# Designing a minibinder for ATP synthase subunit delta

The target is ATP synthase subunit delta from Bacteroidota, possibly a single domain of it.

Target sequence: MKGHRAAVRYAKSFMQIAKEKSLLDELKADVEGILNAIRESEELSNFLNSPLIKIDKKKVILDKIFKSKINDLSLRFIMQIADQKREGLLEVICEEFIRQYNIEHNIAKVHLSTATKLNDAQRKEVLNFIDKNYDFKSVNLVETVDEDLIGGLILRIEDKQIDGSIKRKLQDIKQELIHA

Starting binder sequence: MRDPTEDERSEGRAAAIGFLLRDPDLEGSVTDAPSPPGELVLYFYARVSADPRDRHLLRFDARTRELVPVAHLRGR

Structure prediction before any mutation:
């Protein structure tokens, strides 16, 4: 991805400042909000990527969009990115910030696909399995219902392969979920 | 020695932006300053007011990955 290395550097610098100021959780929430806004608005995405809008106009519009919604430090970061003519990378910068945050906090992103929606007891059982078999500080579980699975489940841990010693334990959980 | 890569330049620029962000009273932007060829050192100007000549000279060493302010320029 073009510009990804620059995005890595911007995200790292912002995270370092967030930690120094003891604002990491607040600024992470700001980053998530900015990312969601870009993903949910084609107009905002097109605006960020437009070469036809002068920088001073872009900054006025960015101020109107975000000033009341995010910490001033987050807004100043966006404005500095725009001054470097890198506002088109803002989505990637936000994604990279969250990735670096998750790595530093040992947070696993786990995708779970099941034939039917899990109830709370089943969800806790899956989370307990992950906690028992992996050394993560916390787990962000992303659930999807795929009716074609016919009582099965698929578990994928981001950037990791489930090894053979865990496959049997996972099969036991699949059987418990089928009979529940 | 060699010239810094674009990745190293991006790292230096991100660090220079961090210098501005650390003080909420500073307003301005980062621009490139003349840097010696072949030394793995990059210089940046960090403008700190509405006057474009009111700026810090920042030095980024690509080997140590450290940025330090080296001068406060006021019209020079």
């Amino acid at each position: 991805m073009k510009g990804h290395r620059a995005a890595v550097r911007y995200a790292k610098s912002f995270m370092q400042i967030a930690k120094e100021k003891s604002l990491l959780d607040e600024l992470k929430a700001d980053v998530e909000g900015i990312l969601n806004a870009i993903r949910e608005s084609e107009e905002l995405s097109n605006f960020l990527n437009s070469p036809l809008i002068k920088i001073d106009k872009k900054k006025v519009i960015l101020d109107k969009i975000f000033k009341s919604k995010i910490n001033d430090l987050s807004l100043r970061f966006i404005m500095q990115i725009a001054d470097q003519k890198r506002e088109g990378l803002l989505e990637v910068i936000c994604e990279e910030f969250i990735r670096q945050y998750n790595i530093e906090h040992n947070i696993a992103k786990v995708h779970l696909s099941t034939a039917t929606k899990l109830n709370d007891a089943q969800r806790k059982e899956v989370l307990n399995f992950i906690d028992k078999n992996y050394d993560f500080k916390s787990v962000n579980l992303v659930e999807t219902v795929d009716e074609d699975l016919i009582g099965g489940l698929i578990l994928r841990i981001e950037d990791k392969q489930i090894d053979g010693s865990i496959k049997r334990k996972l099969q036991d959980i699949k059987q418990e979920l089928i009979h529940a | 020695m060699r010239d810094p890569t674009e990745d190293e330049r991006s790292e230096g620029r991100a660090a220079a932006i961090g210098f501005l962000l650390r003080d909420p009273d500073l307003e301005g932007s980062v621009t490139d300053a003349p840097s010696p060829p072949g030394e793995l050192v990059l210089y940046f100007y960090a403008r700190v007011s509405a006057d474009p000549r009111d700026r810090h000279l920042l030095r980024f060493d690509a080997r140590t990955r450290e940025l330090v302010p080296v001068a406060h320029l006021r019209g020079r």

All structures and binding effects here are computed rather than measured, so they may be mistaken.

## 1. Positions 7 and 21

The starting binder is our first incumbent, the design to beat. Its Asp7 touches target Arg5 and forms a salt bridge with target Arg9, while its Leu21 nestles against target Ile17, Leu73, Arg76 and Phe77. What happens if we mutate aspartate 7 to tryptophan and leucine 21 to methionine?

Result: Predicted affinity falls sharply, and the incumbent stays. The mutant has no reliable placement on the target. Losing the negative charge or leucine's branched shape could be responsible.

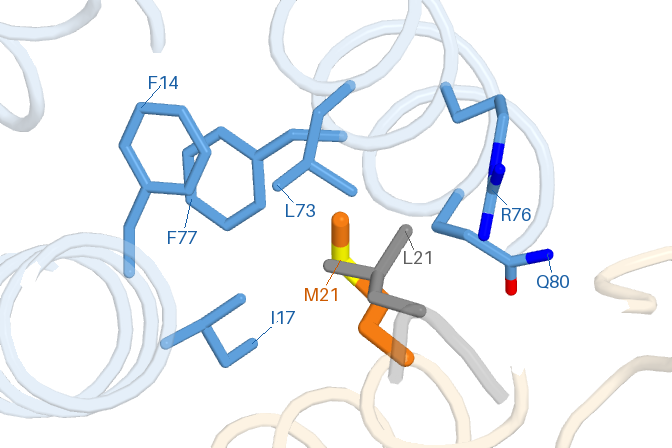
Leucine 21 to methionine, with the old side chain gray, the new one orange, and target residues, including Ile17, Leu73 and Phe77, blue. Each close-up shows one of several predicted models, with close polar atoms joined by dashes; some don't hold up in repeat predictions, and the text doesn't count them.

## 2. Positions 10 and 20

In the binder's first helix, Ser10 rests against target Ala6, and Leu20 shares a backbone hydrogen bond with target Arg76. How do serine 10 to alanine and leucine 20 to glutamate fare?

Result: The pair is predicted to destabilize the complex greatly. Ala10 only grazes target Ala6, and Glu20 only brushes target Arg76 and Gln80. Those loosened contacts may explain the loss.

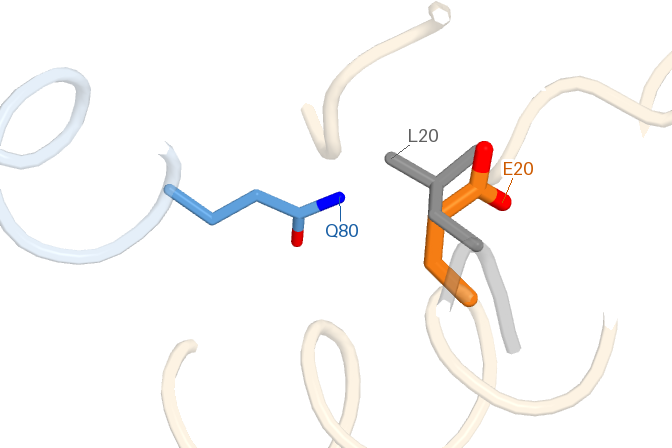
Leucine 20 to glutamate, beside target Gln80.

## 3. Positions 30 and 70

Binder Val30, in the first strand, shares a backbone hydrogen bond with target Gln84. Val70, in the fourth, has no lasting target contact. Does it matter if we change valine 30 to isoleucine and valine 70 to isoleucine?

Result: Predicted affinity rises, and this mutant becomes the incumbent. Contacts are unchanged and do not explain the gain. Perhaps the larger side chains improve the binder's own packing.

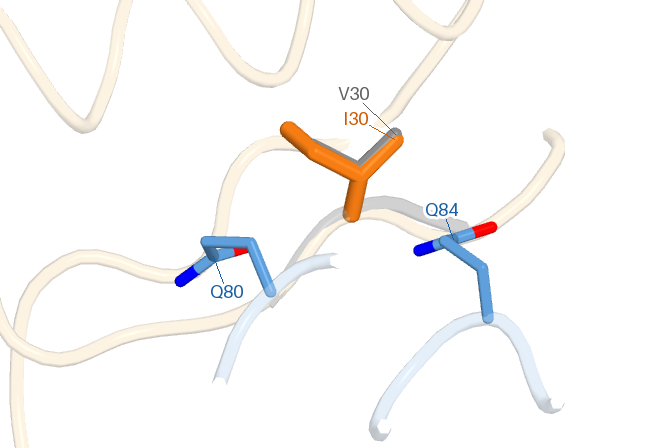
Valine 30 to isoleucine, near target Gln80 and Gln84.

## 4. Positions 7 and 14

Binder Asp7 pairs with target Arg9. Along the same helix, Ala14 lies against target Arg9 and Tyr10, with a backbone hydrogen bond to target Ser13. What do aspartate 7 to glutamate and alanine 14 to serine do?

Result: They are predicted to be very harmful, leaving the binding arrangement uncertain. The charge is preserved, so the longer acid may fit poorly, or serine's hydroxyl may be unwelcome in a packed spot.

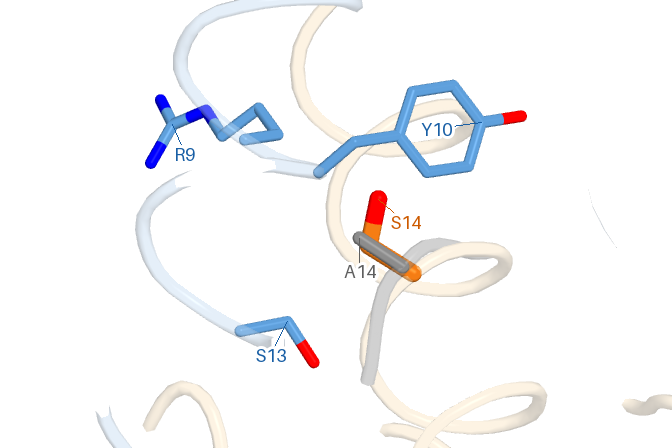
Alanine 14 to serine, with target Arg9, Tyr10 and Ser13.

## 5. Positions 15, 24 and 65

The binder's helical Ala15 grazes target Ser13, its loop residue Pro24 brushes target Arg76, and its strand residue Arg65 lies near the target's likewise positive Arg9 and Lys12. What follows from alanine 15 to lysine, proline 24 to serine and arginine 65 to tryptophan?

Result: Predicted affinity falls steeply. Lys15 finds no steady partner, and Trp65 scarcely reaches target Arg9. Ser24 hydrogen-bonds to target Arg76, but binder Asp23 and Leu26 lose their backbone bonds to it. Removing the rigid proline may unsettle this loop.

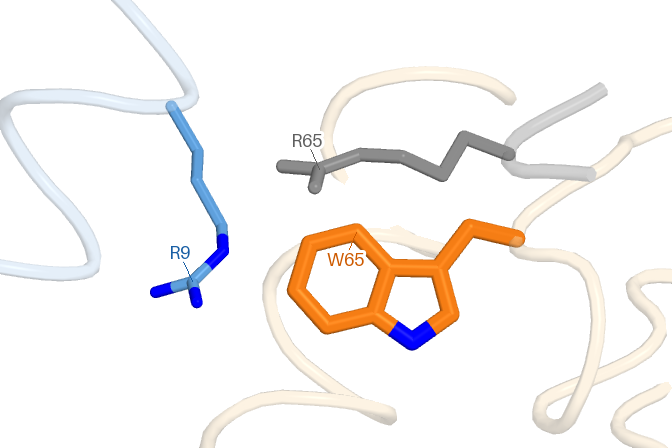
Arginine 65 to tryptophan, near target Arg9.

## 6. Positions 17 and 20

The binder's Ile17 sits against target Tyr10, Gln80 and Gln84, a helical turn from its Leu20, which bonds to target Arg76. How does the complex respond to isoleucine 17 to leucine and leucine 20 to valine?

Result: A large destabilization is predicted. Val20 keeps the backbone bond, but Leu17 trades target Gln84 for Phe77. Binder Arg13 also loses target Gln84, and binder Leu26 its bond to target Arg76. Altered branching may shift how the helix sits.

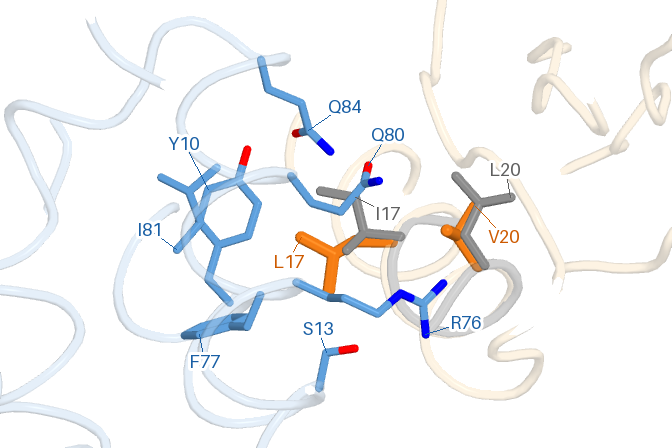
Isoleucine 17 to leucine and leucine 20 to valine, facing target Tyr10, Arg76, Phe77, Gln80 and Gln84.

## 7. Positions 7 and 29

Binder Asp7 contacts target Arg5 and Arg9, while Ser29, in the binder's first strand, now lightly touches target Gln80 and Asp83. What would you expect from aspartate 7 to asparagine and serine 29 to methionine?

Result: The combination is predicted to be very harmful, and no dependable bound structure emerges. Asparagine resembles aspartate but is neutral, which points to the salt bridge, although methionine could contribute.

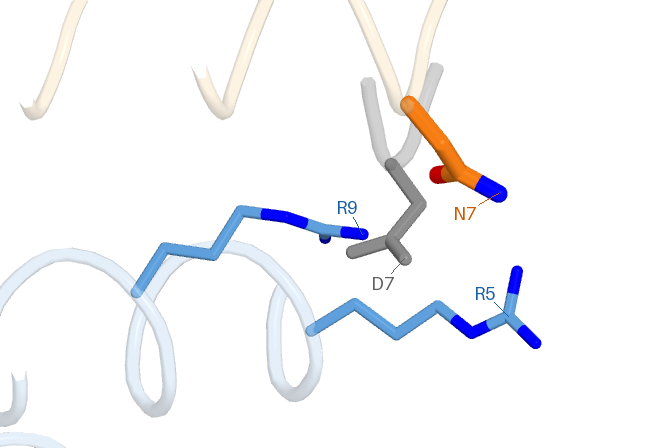
Aspartate 7 to asparagine, beside target Arg5 and Arg9.

## 8. Positions 10 and 71

Binder Ser10 touches target Ala6, whereas Ala71, in the binder's fourth strand, has no steady target partner. What if we mutate serine 10 to glutamate and alanine 71 to glutamate?

Result: The pair is predicted to stabilize the complex, and both mutations carry forward. Glu10 still touches target Ala6 and adds a salt bridge to target Arg86, while Glu71 makes no lasting contact. The bridge plausibly outweighs the costs to binder Arg13, which loses its hydrogen bond to target Gln84 and now lies near the positive Arg86.

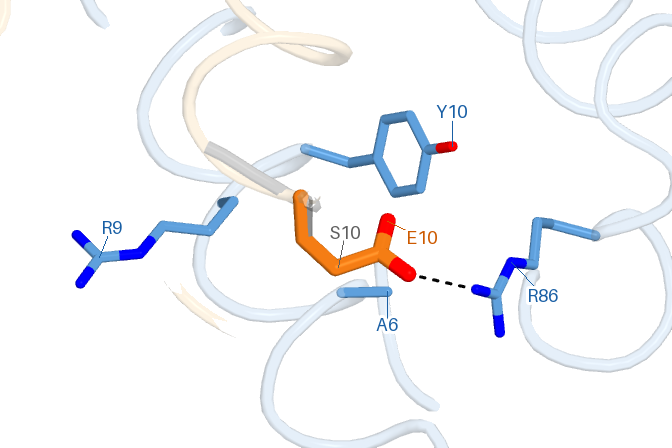
Serine 10 to glutamate, with target Ala6, Arg9, Tyr10 and Arg86.

## 9. Positions 10, 14 and 30

Binder Glu10 now pairs with target Arg86, Ala14 lies against target Arg9 and Tyr10, and Ile30 bonds to target Gln84. Where do glutamate 10 to alanine, alanine 14 to lysine and isoleucine 30 to threonine take us?

Result: Predicted affinity falls far, and the binder cannot be placed with confidence. Alanine cannot form the salt bridge, and lysine may crowd and repel target Arg9, but the mutations' effects cannot be separated.

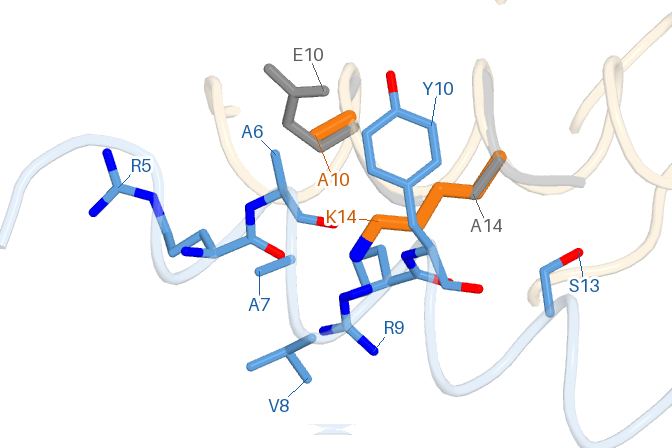
Alanine 14 to lysine and glutamate 10 to alanine, overlaid on the incumbent's pose near target Ala6, Arg9 and Tyr10.

## 10. Positions 7 and 65

Target Arg9 has an opposite charge nearby in binder Asp7 and a like charge in binder Arg65. What comes of neutralizing both, with aspartate 7 to serine and arginine 65 to methionine?

Result: This is predicted to destabilize the complex severely. Met65 gains a backbone hydrogen bond with target Arg9, but Ser7 merely skims target Arg5, and binder Arg13 comes away from target Gln84. Losing the salt bridge probably costs more than relieving the repulsion returns.

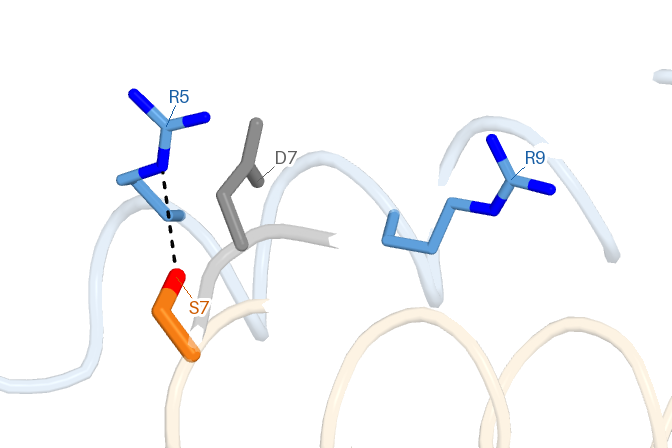
Aspartate 7 to serine, near target Arg5 and Arg9.

## 11. Positions 11 and 20

On the binder's helix, Glu11 forms a salt bridge with target Arg9, and Leu20 has its backbone bond with target Arg76. How about glutamate 11 to aspartate and leucine 20 to asparagine?

Result: Predicted affinity falls sharply. Both positions keep their contacts, so these offer no explanation. Elsewhere, binder Asp7 moves its salt bridge from target Arg9 to Arg5, and binder Arg13 and Ile17 leave target Gln84. The shorter acid may pull the helix out of position.

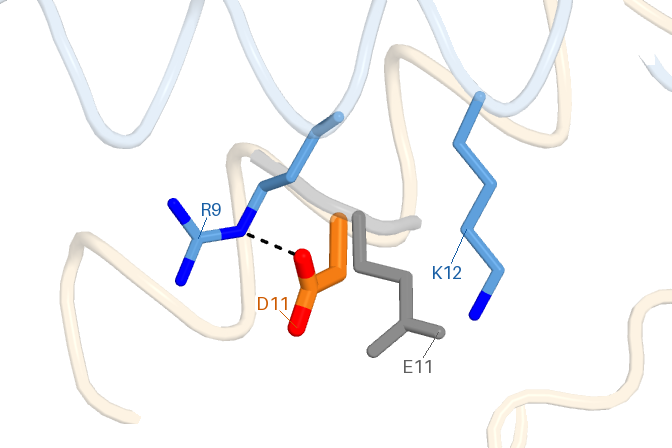
Glutamate 11 to aspartate, beside target Arg9 and Lys12.

## 12. Positions 13, 14 and 29

Binder Arg13 touches target Gln84 close to target Arg86, Ala14 meets target Arg9, Tyr10 and Ser13, and Ser29 grazes target Gln80 and Asp83. What is the effect of arginine 13 to valine, alanine 14 to valine and serine 29 to lysine?

Result: Together they are predicted to be helpful, giving a new incumbent. Both valines preserve the packing, though the bond to target Ser13 disappears, and Lys29 settles against target Asp83. Binder Asp7 adds a salt bridge to target Arg5, while binder Ile17 leaves target Gln84. Less repulsion, fuller nonpolar packing and charge attraction could each contribute.

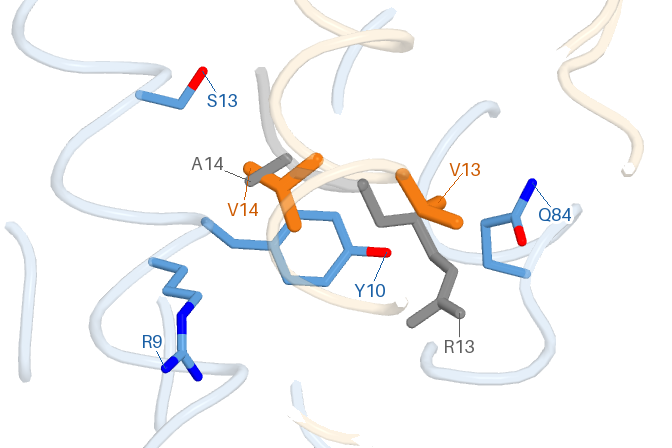
Alanine 14 to valine and arginine 13 to valine, with target Arg9, Tyr10, Ser13 and Gln84.

## 13. Positions 10, 13 and 35

Binder Glu10 pairs with target Arg86, Val13 leans on target Gln84, and the loop residue Ser35 has no stable target contact. How do glutamate 10 to threonine, valine 13 to alanine and serine 35 to proline compare with the incumbent?

Result: They are predicted to be strongly harmful. Thr10 touches target Ala6 and Arg9 but offers target Arg86 only a hydrogen bond, and Ala13 hardly reaches target Gln84. The new contacts apparently cannot replace the lost charge and bulk, though proline may also matter.

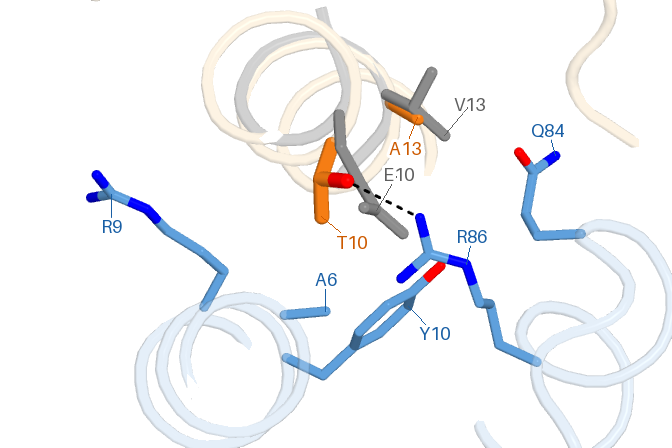
Glutamate 10 to threonine and valine 13 to alanine, near target Ala6, Arg9, Gln84 and Arg86.

## 14. Positions 23 and 28

In the binder's loop, Asp23 and Gly28 share backbone hydrogen bonds with target Arg76 and Gln80, respectively. What happens with aspartate 23 to tryptophan and glycine 28 to tyrosine?

Result: Predicted affinity falls by a wide margin. Both bonds survive, but binder Ile30 loses its bond to target Gln84, and binder Asp25 approaches the similarly negative target Asp72. The bulky rings may reshape the loop.

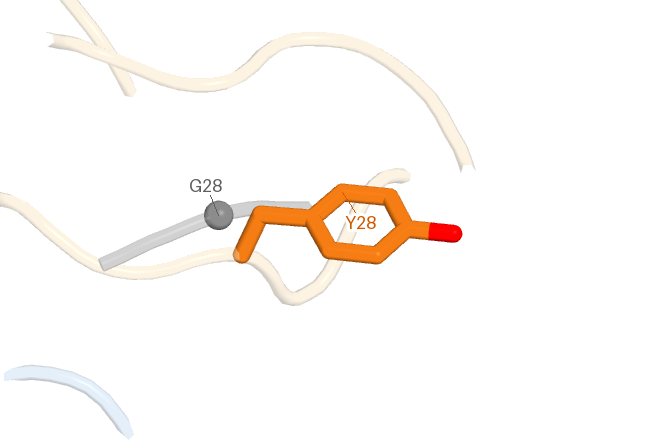
Glycine 28 to tyrosine, with no target residue near enough to draw.

## 15. Positions 10 and 21

Binder Glu10 holds its salt bridge to target Arg86, and Leu21 sits among target Ile17, Leu73, Arg76 and Phe77. What do you make of glutamate 10 to leucine and leucine 21 to tyrosine?

Result: The pair is predicted to destabilize the complex greatly, with no trustworthy docking. Leucine cannot pair with a charge, and tyrosine may be too large or polar for the hydrophobic patch.

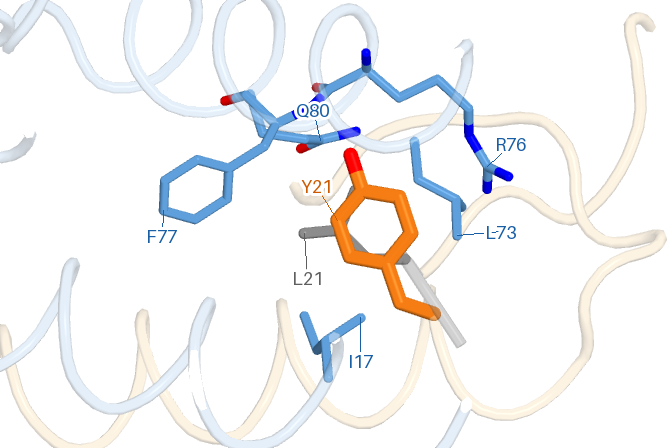
Leucine 21 to tyrosine, among target Ile17, Leu73, Arg76 and Phe77.

## 16. Positions 17, 21 and 29

Binder Ile17 touches target Tyr10 and Gln80, Leu21 covers the patch around target Phe77, and Lys29 meets target Asp83. How do isoleucine 17 to valine, leucine 21 to isoleucine and lysine 29 to arginine turn out?

Result: Predicted affinity falls steeply. Val17 adds contact with target Gln84, Ile21 shifts its packing from target Arg76 to Gln80, and Arg29 has no steady partner. Binder Leu26 and Ile30 lose their backbone bonds to the target, suggesting that modest shape changes displace the loop and strand.

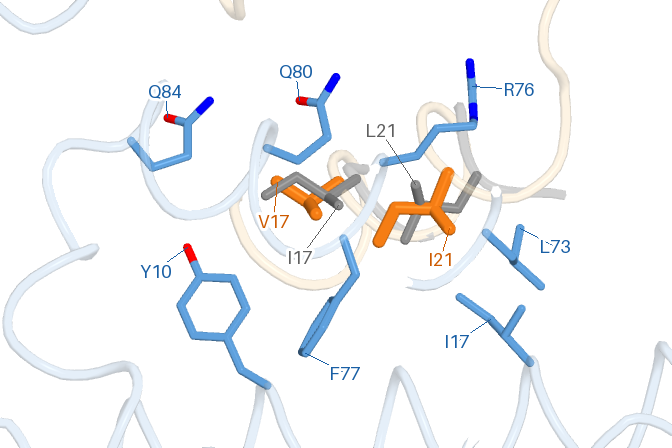
Leucine 21 to isoleucine and isoleucine 17 to valine, facing target Tyr10, Leu73, Phe77 and Gln80.

## What does this target want from a binder?

The best design is mutant 12, which also carries the mutations of mutants 3 and 8. Its predicted affinity is far above the starting binder's, and its interface is confidently modelled.

Final binder sequence: MRDPTEDEREEGVVAAIGFLLRDPDLEGKITDAPSPPGELVLYFYARVSADPRDRHLLRFDARTRELVPIEHLRGR

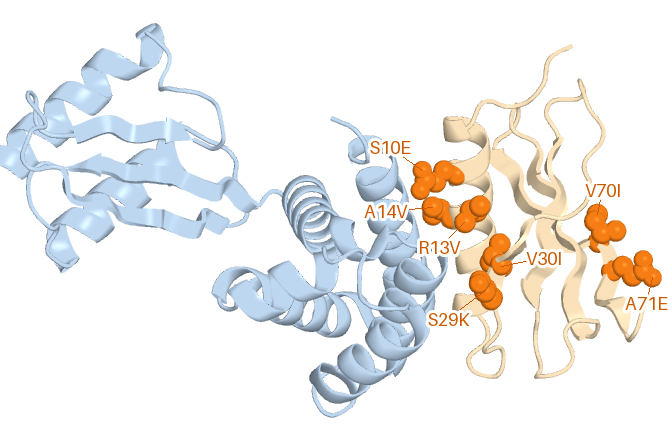
The final complex, with the target pale blue, the binder pale orange and side chains that differ from the start as orange spheres.

The predictions favor a binder helix that begins acidic, with Asp7, Glu10 and Glu11 facing the target's Arg5, Arg9 and Arg86. It continues with branched nonpolar residues: Val13 on target Gln84, Val14 and Ile17 on target Tyr10, and Leu21 among target Ile17, Leu73 and Phe77. Binder Arg22 pairs with target Glu20, and binder Lys29 meets target Asp83. The binder's loop and first strand add backbone hydrogen bonds with target Arg76, Gln80 and Gln84.

On the binder, the predictions argue against neutralizing or resizing those acids, placing polar residues at 14 or 20, reshaping 17 or 21, and replacing the loop's Pro24 or Gly28. Because every mutant combines mutations, these preferences for individual positions remain inferences.